# Nanobody swaps against a Bacteroidota RNA polymerase alpha subunit C-terminal domain-containing protein

Target sequence: MHLTGINVRLYICLNNKAMKETKSTHVFDKLSKPARRALANAGINNLQELSKLTEKEFMKLHGIGKSTLATLRIAMEEKGILFAG

Starting nanobody, numbered sequentially: QVQLQESGGGLVQPGGSLRLSCAASGFTISDYAMSWVRQAPGEGREWVSSIDADDGNTYYADSVKGRFTIARDNVKNTLYLLMDSLKSDDTAVYYCAKLSRTSGGEPPSYYWGQGTQVTVSS

Predicted starting complex, target first:
Amino acid sequence: MHLTGINVRLYICLNNKAMKETKSTHVFDKLSKPARRALANAGINNLQELSKLTEKEFMKLHGIGKSTLATLRIAMEEKGILFAG
Amino acid sequence: QVQLQESGGGLVQPGGSLRLSCAASGFTISDYAMSWVRQAPGEGREWVSSIDADDGNTYYADSVKGRFTIARDNVKNTLYLLMDSLKSDDTAVYYCAKLSRTSGGEPPSYYWGQGTQVTVSS
Repeated sequence: MHLTGINVRLYICLNNKAMKETKSTHVFDKLSKPARRALANAGINNLQELSKLTEKEFMKLHGIGKSTLATLRIAMEEKGILFAG
Repeated sequence: QVQLQESGGGLVQPGGSLRLSCAASGFTISDYAMSWVRQAPGEGREWVSSIDADDGNTYYADSVKGRFTIARDNVKNTLYLLMDSLKSDDTAVYYCAKLSRTSGGEPPSYYWGQGTQVTVSS
């Protein structure tokens, strides 16, 4: 919940007010159906499980493209979760 | 200018505990997501745990969930990893990492220290 001077956000702030959210937004819901199917078929249900793969391994999954990787990189960076090396 | 210095590693028996520290300078740790990453001999790096900016939500790899606790002290600008119930599989060099924000079109860049060795053996 950063409110200071940051100019980069994929989504317009739905929380520029003092809204305390206990509900989470699952980034996988924002992906295309092929990408969501690829993740489900690989048994990847959250960002933590994605950290088990290298970026190269992830990109080999059918239905996973560069735009999906870019979306997930941002979400992972916000949470400090890293692909395997 | 940005510096991260890990400490607190050592040799411990299975079931033992350690507390790792990461002293940060050149930036305020609460402004960034901070992570612990480990690398065992001959393996790639493995993300272990992280704490996000400001709110302090914590995240853990399945392999350490319930045994490790990440924490930060904003007064000392220091990140911690409290490790309990250590197993031989936890043997690795542990690194503290700070990620730089990107637009998502480029690989993320990050800063980390020299690491601290944790060895779990009977």

All structures and outcomes here were computed predictions, not laboratory measurements.

## Serine 50 to leucine, threonine 102 to lysine

The binder's Ser50, in CDR2, hydrogen-bonded to the target's Lys79 backbone and lay against Gly80, while Thr102 in CDR3 bonded to target Glu77. The variant ranked lower than the starting baseline. It had no reliable pose, so either crowding or lost hydrogen bonds could have been responsible.

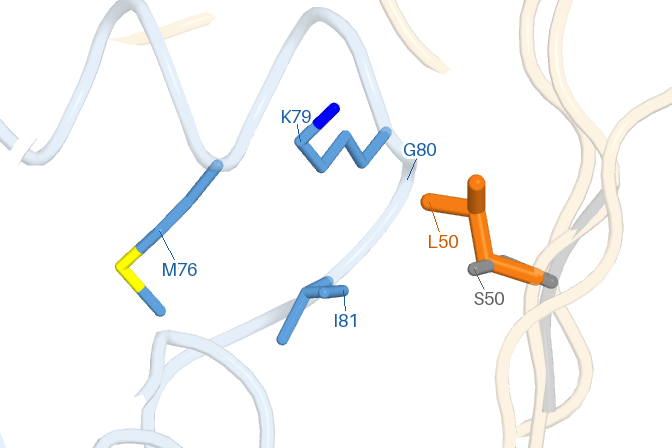
Serine 50 to leucine on the earlier pose near Lys79 and Gly80, with the old side chain gray, the new orange and target residues blue. Here and below, any dashes link polar atoms that lie close in one sampled model; the discussion ignores those that don't recur across predictions.

## Aspartate 52 to glutamate, asparagine 57 to aspartate

In CDR2, Asp52 only grazed target Glu78 and Lys79, and Asn57 had no steady partner. These swaps were predicted to strengthen binding greatly and became the baseline.

Glu52 lay against target Lys79 and formed a salt bridge with it, probably because the extra methylene extended its reach. Asp57 just brushed target Met19, and binder Ser103 gained contacts with target Arg73 and Glu77. Neither swap was tested alone.

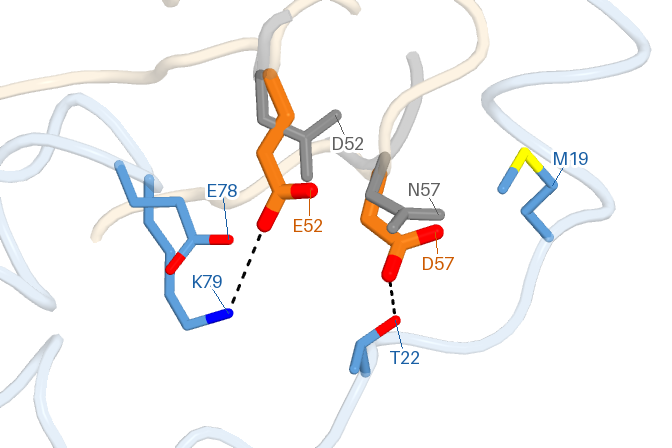
Aspartate 52 to glutamate and asparagine 57 to aspartate on the new pose, near target Met19 and Lys79.

## Tyrosine 59 to aspartate, proline 108 to asparagine

Tyr59 in CDR2 rested on target Lys79 and Ile81, hydrogen-bonding to the former; Pro108 in CDR3 skimmed target Glu55, Arg73 and Glu77. The pair was predicted to destabilize the complex severely. No dependable pose emerged, perhaps because a short carboxylate could not replace the ring's packing.

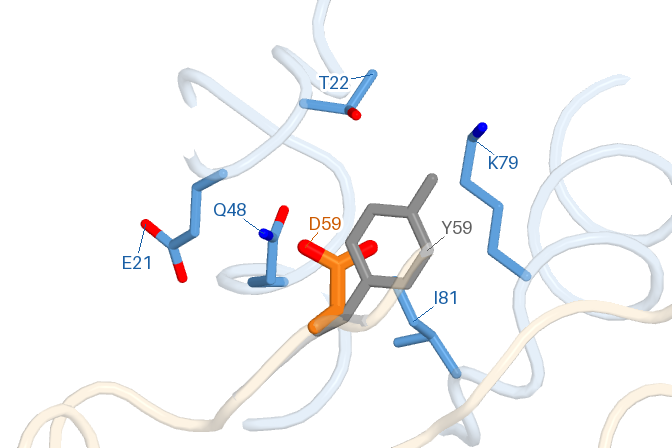
Tyrosine 59 to aspartate on the earlier pose, near target Lys79 and Ile81.

## Glycine 105 to tyrosine, proline 107 to tryptophan

Both CDR3 residues lightly touched target Arg73, and Pro107 also brushed target Glu55. This variant ranked far lower. Trp107 leaned on Arg73, but Tyr105 found no steady partner, the pose moved and binder Ser103 lost its contacts. Two bulky rings may have distorted a loop shaped by glycine and proline.

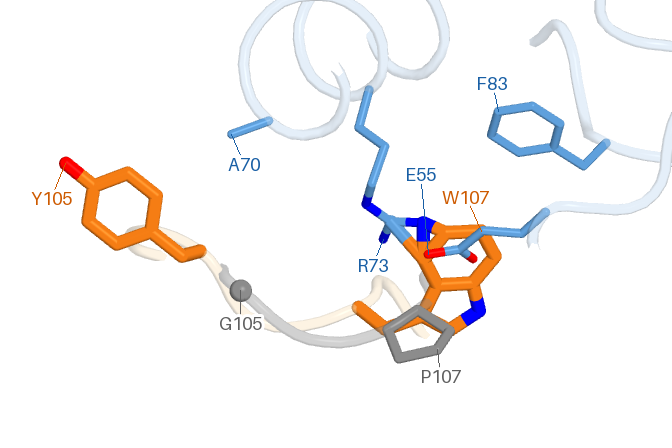
Glycine 105 to tyrosine and proline 107 to tryptophan, near target Glu55 and Arg73.

## Serine 35 to glutamine, glycine 105 to glutamate

Ser35 in CDR1 hydrogen-bonded to the target's Gly80 backbone, whereas binder Gly105 hardly reached target Arg73. Binding was predicted to weaken sharply. The variant could not be placed reliably; glutamine was possibly too long for so close an approach to the backbone.

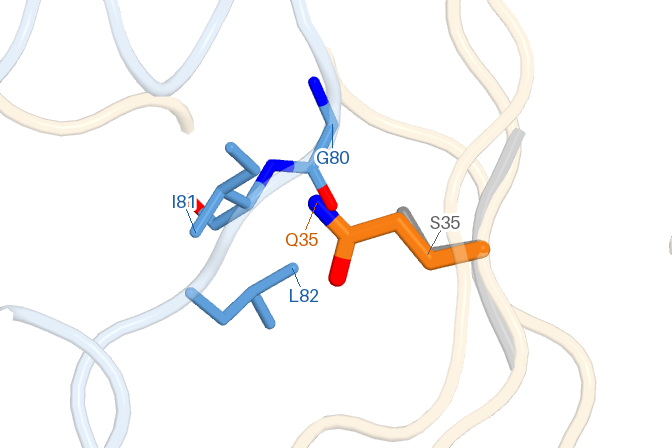
Serine 35 to glutamine on the earlier pose, near target Gly80 and Leu82.

## Aspartate 54 to glycine, leucine 99 to isoleucine

Asp54 in CDR2 made no lasting contact, and Leu99 in CDR3 sat against target Glu77. The swaps were predicted to improve binding, and both were carried forward.

Ile99 reached target Leu82 as well as Glu77. Binder Thr102 took over hydrogen bonding to Glu77 from Ser103, which also left target Arg73, and framework Arg45 settled against target Gly85. Isoleucine's branching may have suited the nonpolar Leu82, although the glycine could also have contributed.

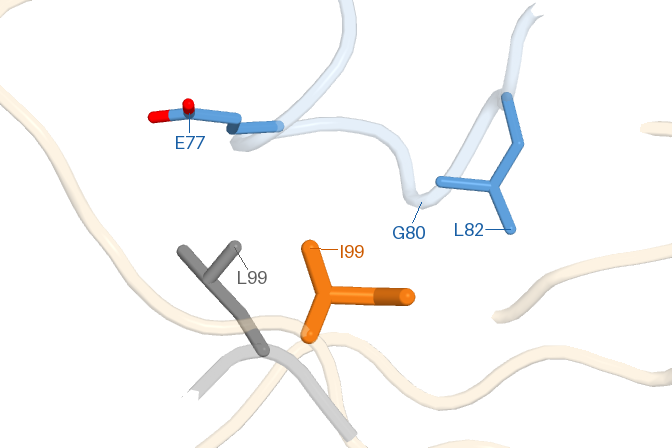
Leucine 99 to isoleucine, near target Glu77 and Leu82.

## Serine 50 to lysine, glutamate 106 to aspartate

Binder Ser50 still held the target's Lys79 backbone, and Glu106 in CDR3 made a backbone hydrogen bond with target Arg73. The variant ranked far below the baseline and lacked a credible pose. Lysine plausibly crowded the serine's site and brought positive charge near Lys79.

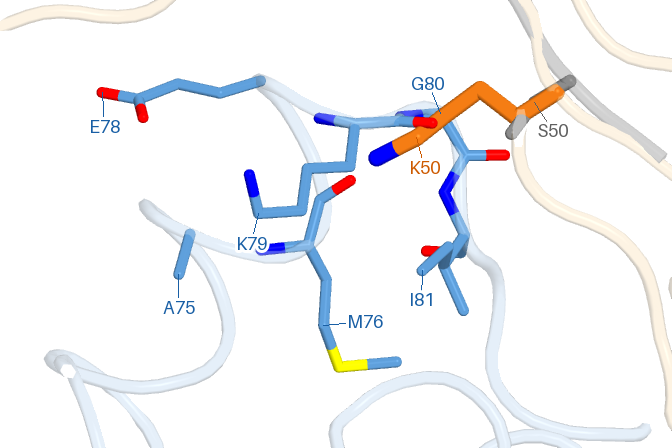
Serine 50 to lysine on the earlier pose, near target Lys79 and Gly80.

## Serine 103 to threonine, glycine 105 to arginine

In CDR3, Ser103 grazed target Ile74, and Gly105 grazed target Ala70 and Arg73. Predicted binding was essentially unchanged, so the baseline stayed. Thr103 remained marginal, while Arg105 made a backbone hydrogen bond with Arg73. The contacts did not explain why that bond brought no gain.

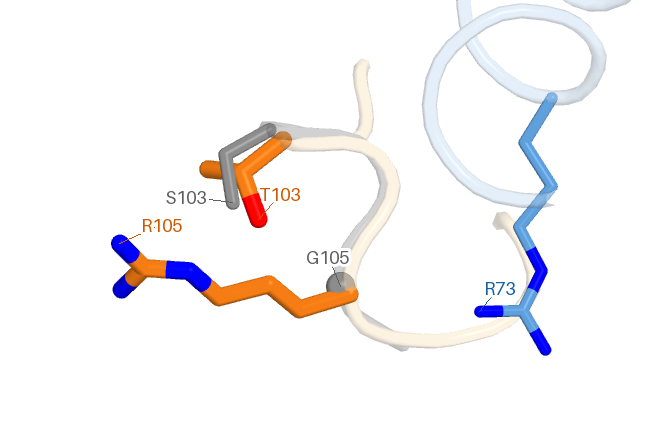
Serine 103 to threonine and glycine 105 to arginine on the new pose, near target Arg73.

## Serine 50 to arginine, proline 107 to leucine

Binder Ser50 adjoined target Lys79 and Gly80, and binder Pro107 now rested on target Arg73. Replacing both was predicted to impair binding severely. No trustworthy pose remained; arginine, like lysine, was probably too large at position 50.

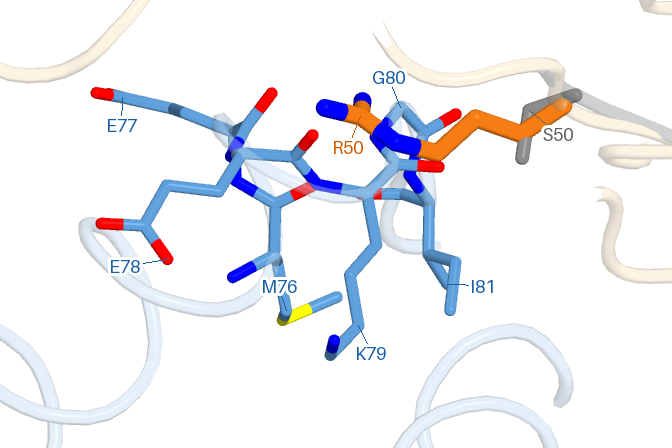
Serine 50 to arginine on the earlier pose, near target Lys79 and Gly80.

## Serine 50 to threonine, tyrosine 110 to asparagine

Binder Ser50 bonded to the target's Lys79 backbone, while Tyr110 in CDR3 covered target Leu82. The variant ranked far lower, with no settled pose. Threonine kept a hydroxyl, so its added methyl, the loss of aromatic packing on Leu82, or both may have mattered.

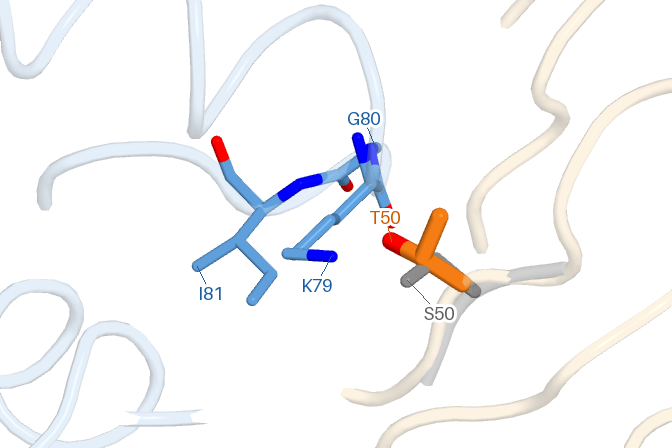
Serine 50 to threonine on the earlier pose, near target Lys79 and Gly80.

## Glutamate 52 to asparagine, glutamate 106 to threonine, proline 108 to leucine

The binder's Glu52 formed the salt bridge with target Lys79, and its Glu106 and Pro108 met target Arg73 and Glu77, respectively. The swaps were predicted to destabilize the complex greatly. The pose was uncertain, but neutral asparagine could not keep the salt bridge, a likely part of the cost.

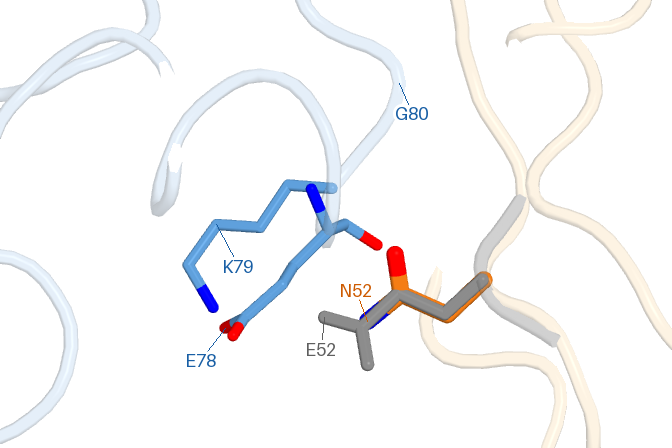
Glutamate 52 to asparagine on the earlier pose, near target Glu78 and Lys79.

## Tyrosine 59 to phenylalanine, proline 108 to serine, serine 109 to lysine

Binder Tyr59 lay on target Lys79 and Ile81; in CDR3, Pro108 lay on target Glu77 and Ser109 had no steady contact. This variant ranked higher and became the baseline.

Phe59 preserved the ring's packing, and Ser108 added a hydrogen bond to Glu77 while staying against it. Lys109 found no partner, and binder Pro107 no longer rested on target Arg73. A hydroxyl donating to the carboxylate was a plausible source of the gain, though no swap was isolated.

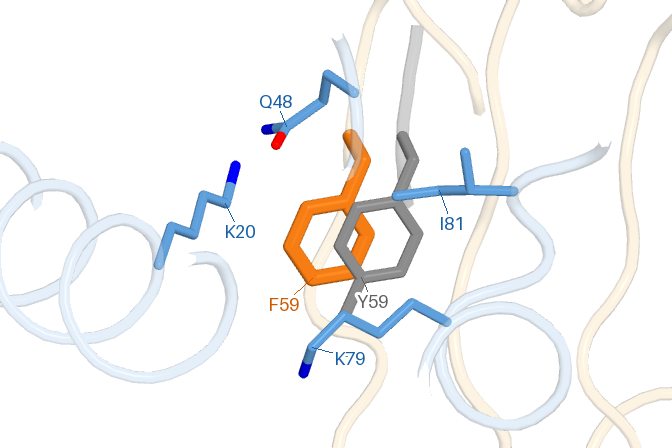
Tyrosine 59 to phenylalanine, near target Lys79 and Ile81.

## Alanine 33 to asparagine, phenylalanine 59 to histidine

Ala33 in CDR1 skimmed target Glu77 through Gly80, and binder Phe59 spanned target Lys79 and Ile81. The pair was predicted to weaken binding. Asn33 bonded to the target's Glu77 and Glu78 backbone, and binder Tyr110 to Glu77, but His59 lost Ile81 and binder Thr102 lost its Glu77 bonds. Those losses apparently outweighed the new contacts.

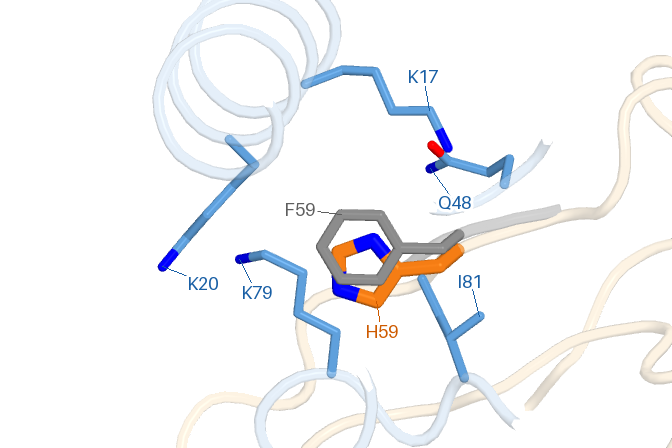
Phenylalanine 59 to histidine, near target Lys79 and Ile81.

## Serine 35 to threonine, phenylalanine 59 to threonine

Binder Ser35 bonded to the target's Gly80 backbone, and binder Phe59 covered target Lys79 and Ile81. The variant ranked lower. Thr35 kept the bond and added packing against target Leu82, whereas Thr59 touched target Gln48 in place of the ring's partners. Losing the ring seemed the likelier cause.

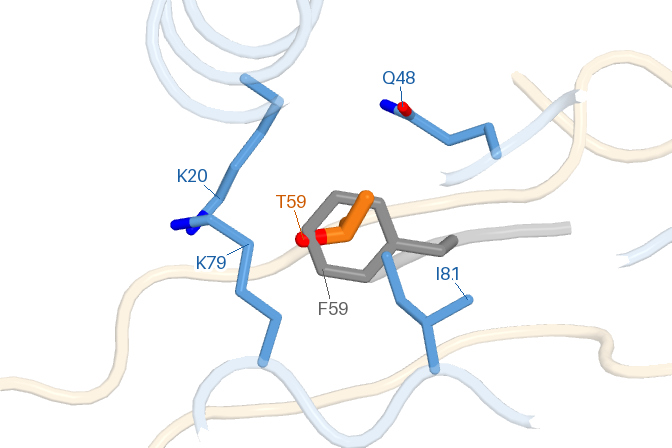
Phenylalanine 59 to threonine, near target Gln48, Lys79 and Ile81.

## Serine 35 to leucine, glutamate 52 to tryptophan, phenylalanine 59 to glutamine

These three binder residues gripped the target from Lys79 to Ile81. Predicted binding was greatly impaired, and no reliable pose was found. Removing a hydrogen bond, a salt bridge and the packing at position 59 together probably left too little to hold this stretch.

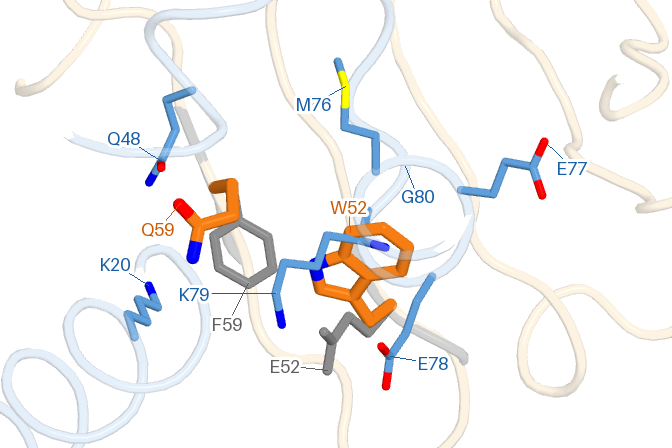
Glutamate 52 to tryptophan and phenylalanine 59 to glutamine on the earlier pose, near target Glu78 and Lys79.

## Serine 50 to tyrosine, aspartate 57 to glutamate

Binder Ser50 sat against target Lys79 and Gly80, and binder Asp57 by now formed a salt bridge with target Lys23. The variant ranked far lower and could not be placed with confidence. Since glutamate retained the charge, tyrosine's bulk was the stronger suspect.

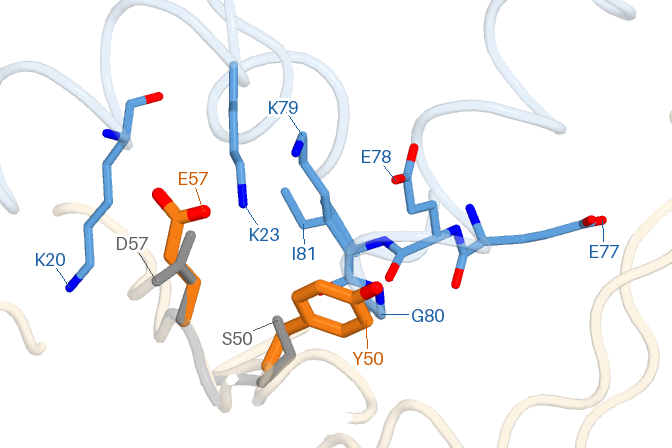
Serine 50 to tyrosine and aspartate 57 to glutamate on the earlier pose, near target Lys23, Lys79 and Gly80.

## Serine 103 to proline, serine 108 to leucine

In CDR3, Ser103 brushed target Ile74, and Ser108 hydrogen-bonded to target Glu77. The swaps were predicted to destabilize the complex. Pro103 had no steady contact, Leu108 touched Glu77 without bonding, and binder Thr102 lost packing and a hydrogen bond there. The carboxylate probably preferred its hydroxyl partners.

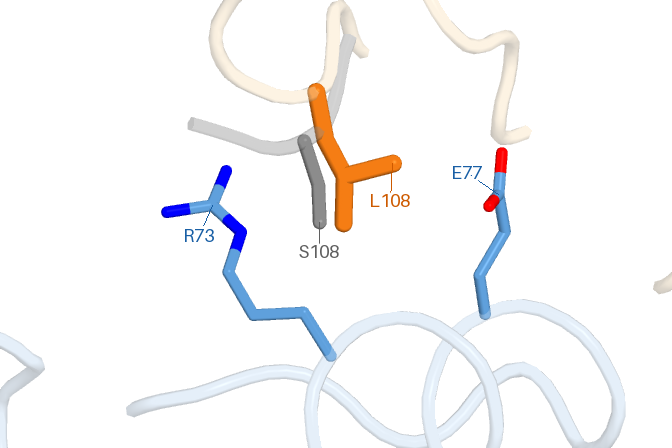
Serine 108 to leucine, near target Arg73 and Glu77.

## Serine 100 to glycine, glutamate 106 to aspartate, serine 108 to phenylalanine

Within CDR3, Ser100 grazed target Glu77, Ser108 bonded to it, and Glu106 had a backbone bond with target Arg73. Binding was predicted to weaken. The pose moved: Phe108 leaned on Arg73, Asp106 lost contact, Gly100 stayed marginal and binder Thr102 loosened its hold on Glu77. The large ring may have displaced the loop.

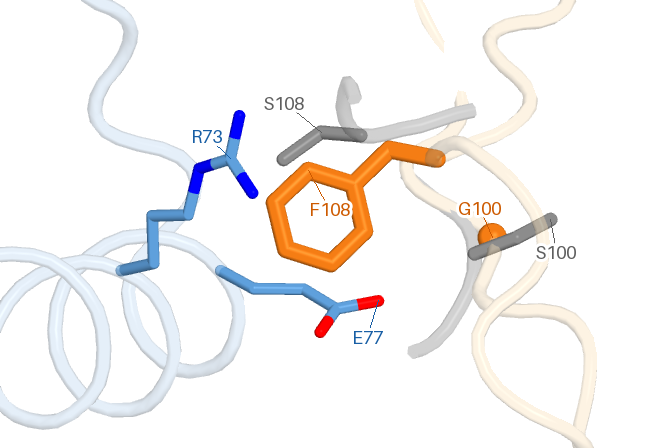
Serine 100 to glycine and serine 108 to phenylalanine on the new pose, near target Arg73 and Glu77.

## The swaps carried forward

The best design ranked far higher than the start and had a confidently predicted interface. It carried Glu52, Gly54, Asp57 and Phe59 in CDR2, with Ile99, Ser108 and Lys109 in CDR3.

Final sequence: QVQLQESGGGLVQPGGSLRLSCAASGFTISDYAMSWVRQAPGEGREWVSSIEAGDGDTFYADSVKGRFTIARDNVKNTLYLLMDSLKSDDTAVYYCAKISRTSGGEPSKYYWGQGTQVTVSS

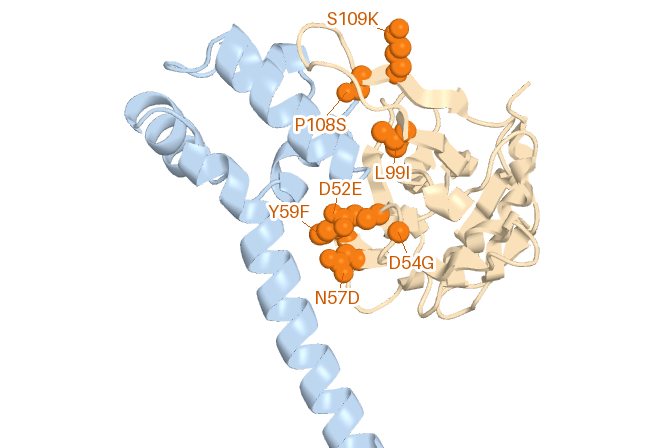
The final complex, with the target pale blue, the binder pale orange and changed side chains as orange spheres.

## What the predictions favored

The modelled interface centered on target Glu77 through Leu82. The predictions favored small hydroxyl residues at binder positions 35 and 50 against the target backbone, acidic residues at 52 and 57 for target Lys79 and Lys23, and a phenyl ring at 59 over target Lys79 and Ile81. Target Glu77 suited the hydroxyls of binder Thr102 and Ser108, while target Leu82 suited binder Ile99 and Tyr110. Framework Arg45, Trp47 and Asp62 also made contacts but were never varied.

The predictions disfavored enlarging binder Ser50, long side chains at 35, losing the phenyl ring at 59, and bulk at 107 or 108. Every variant combined swaps, so each preference remained an inference.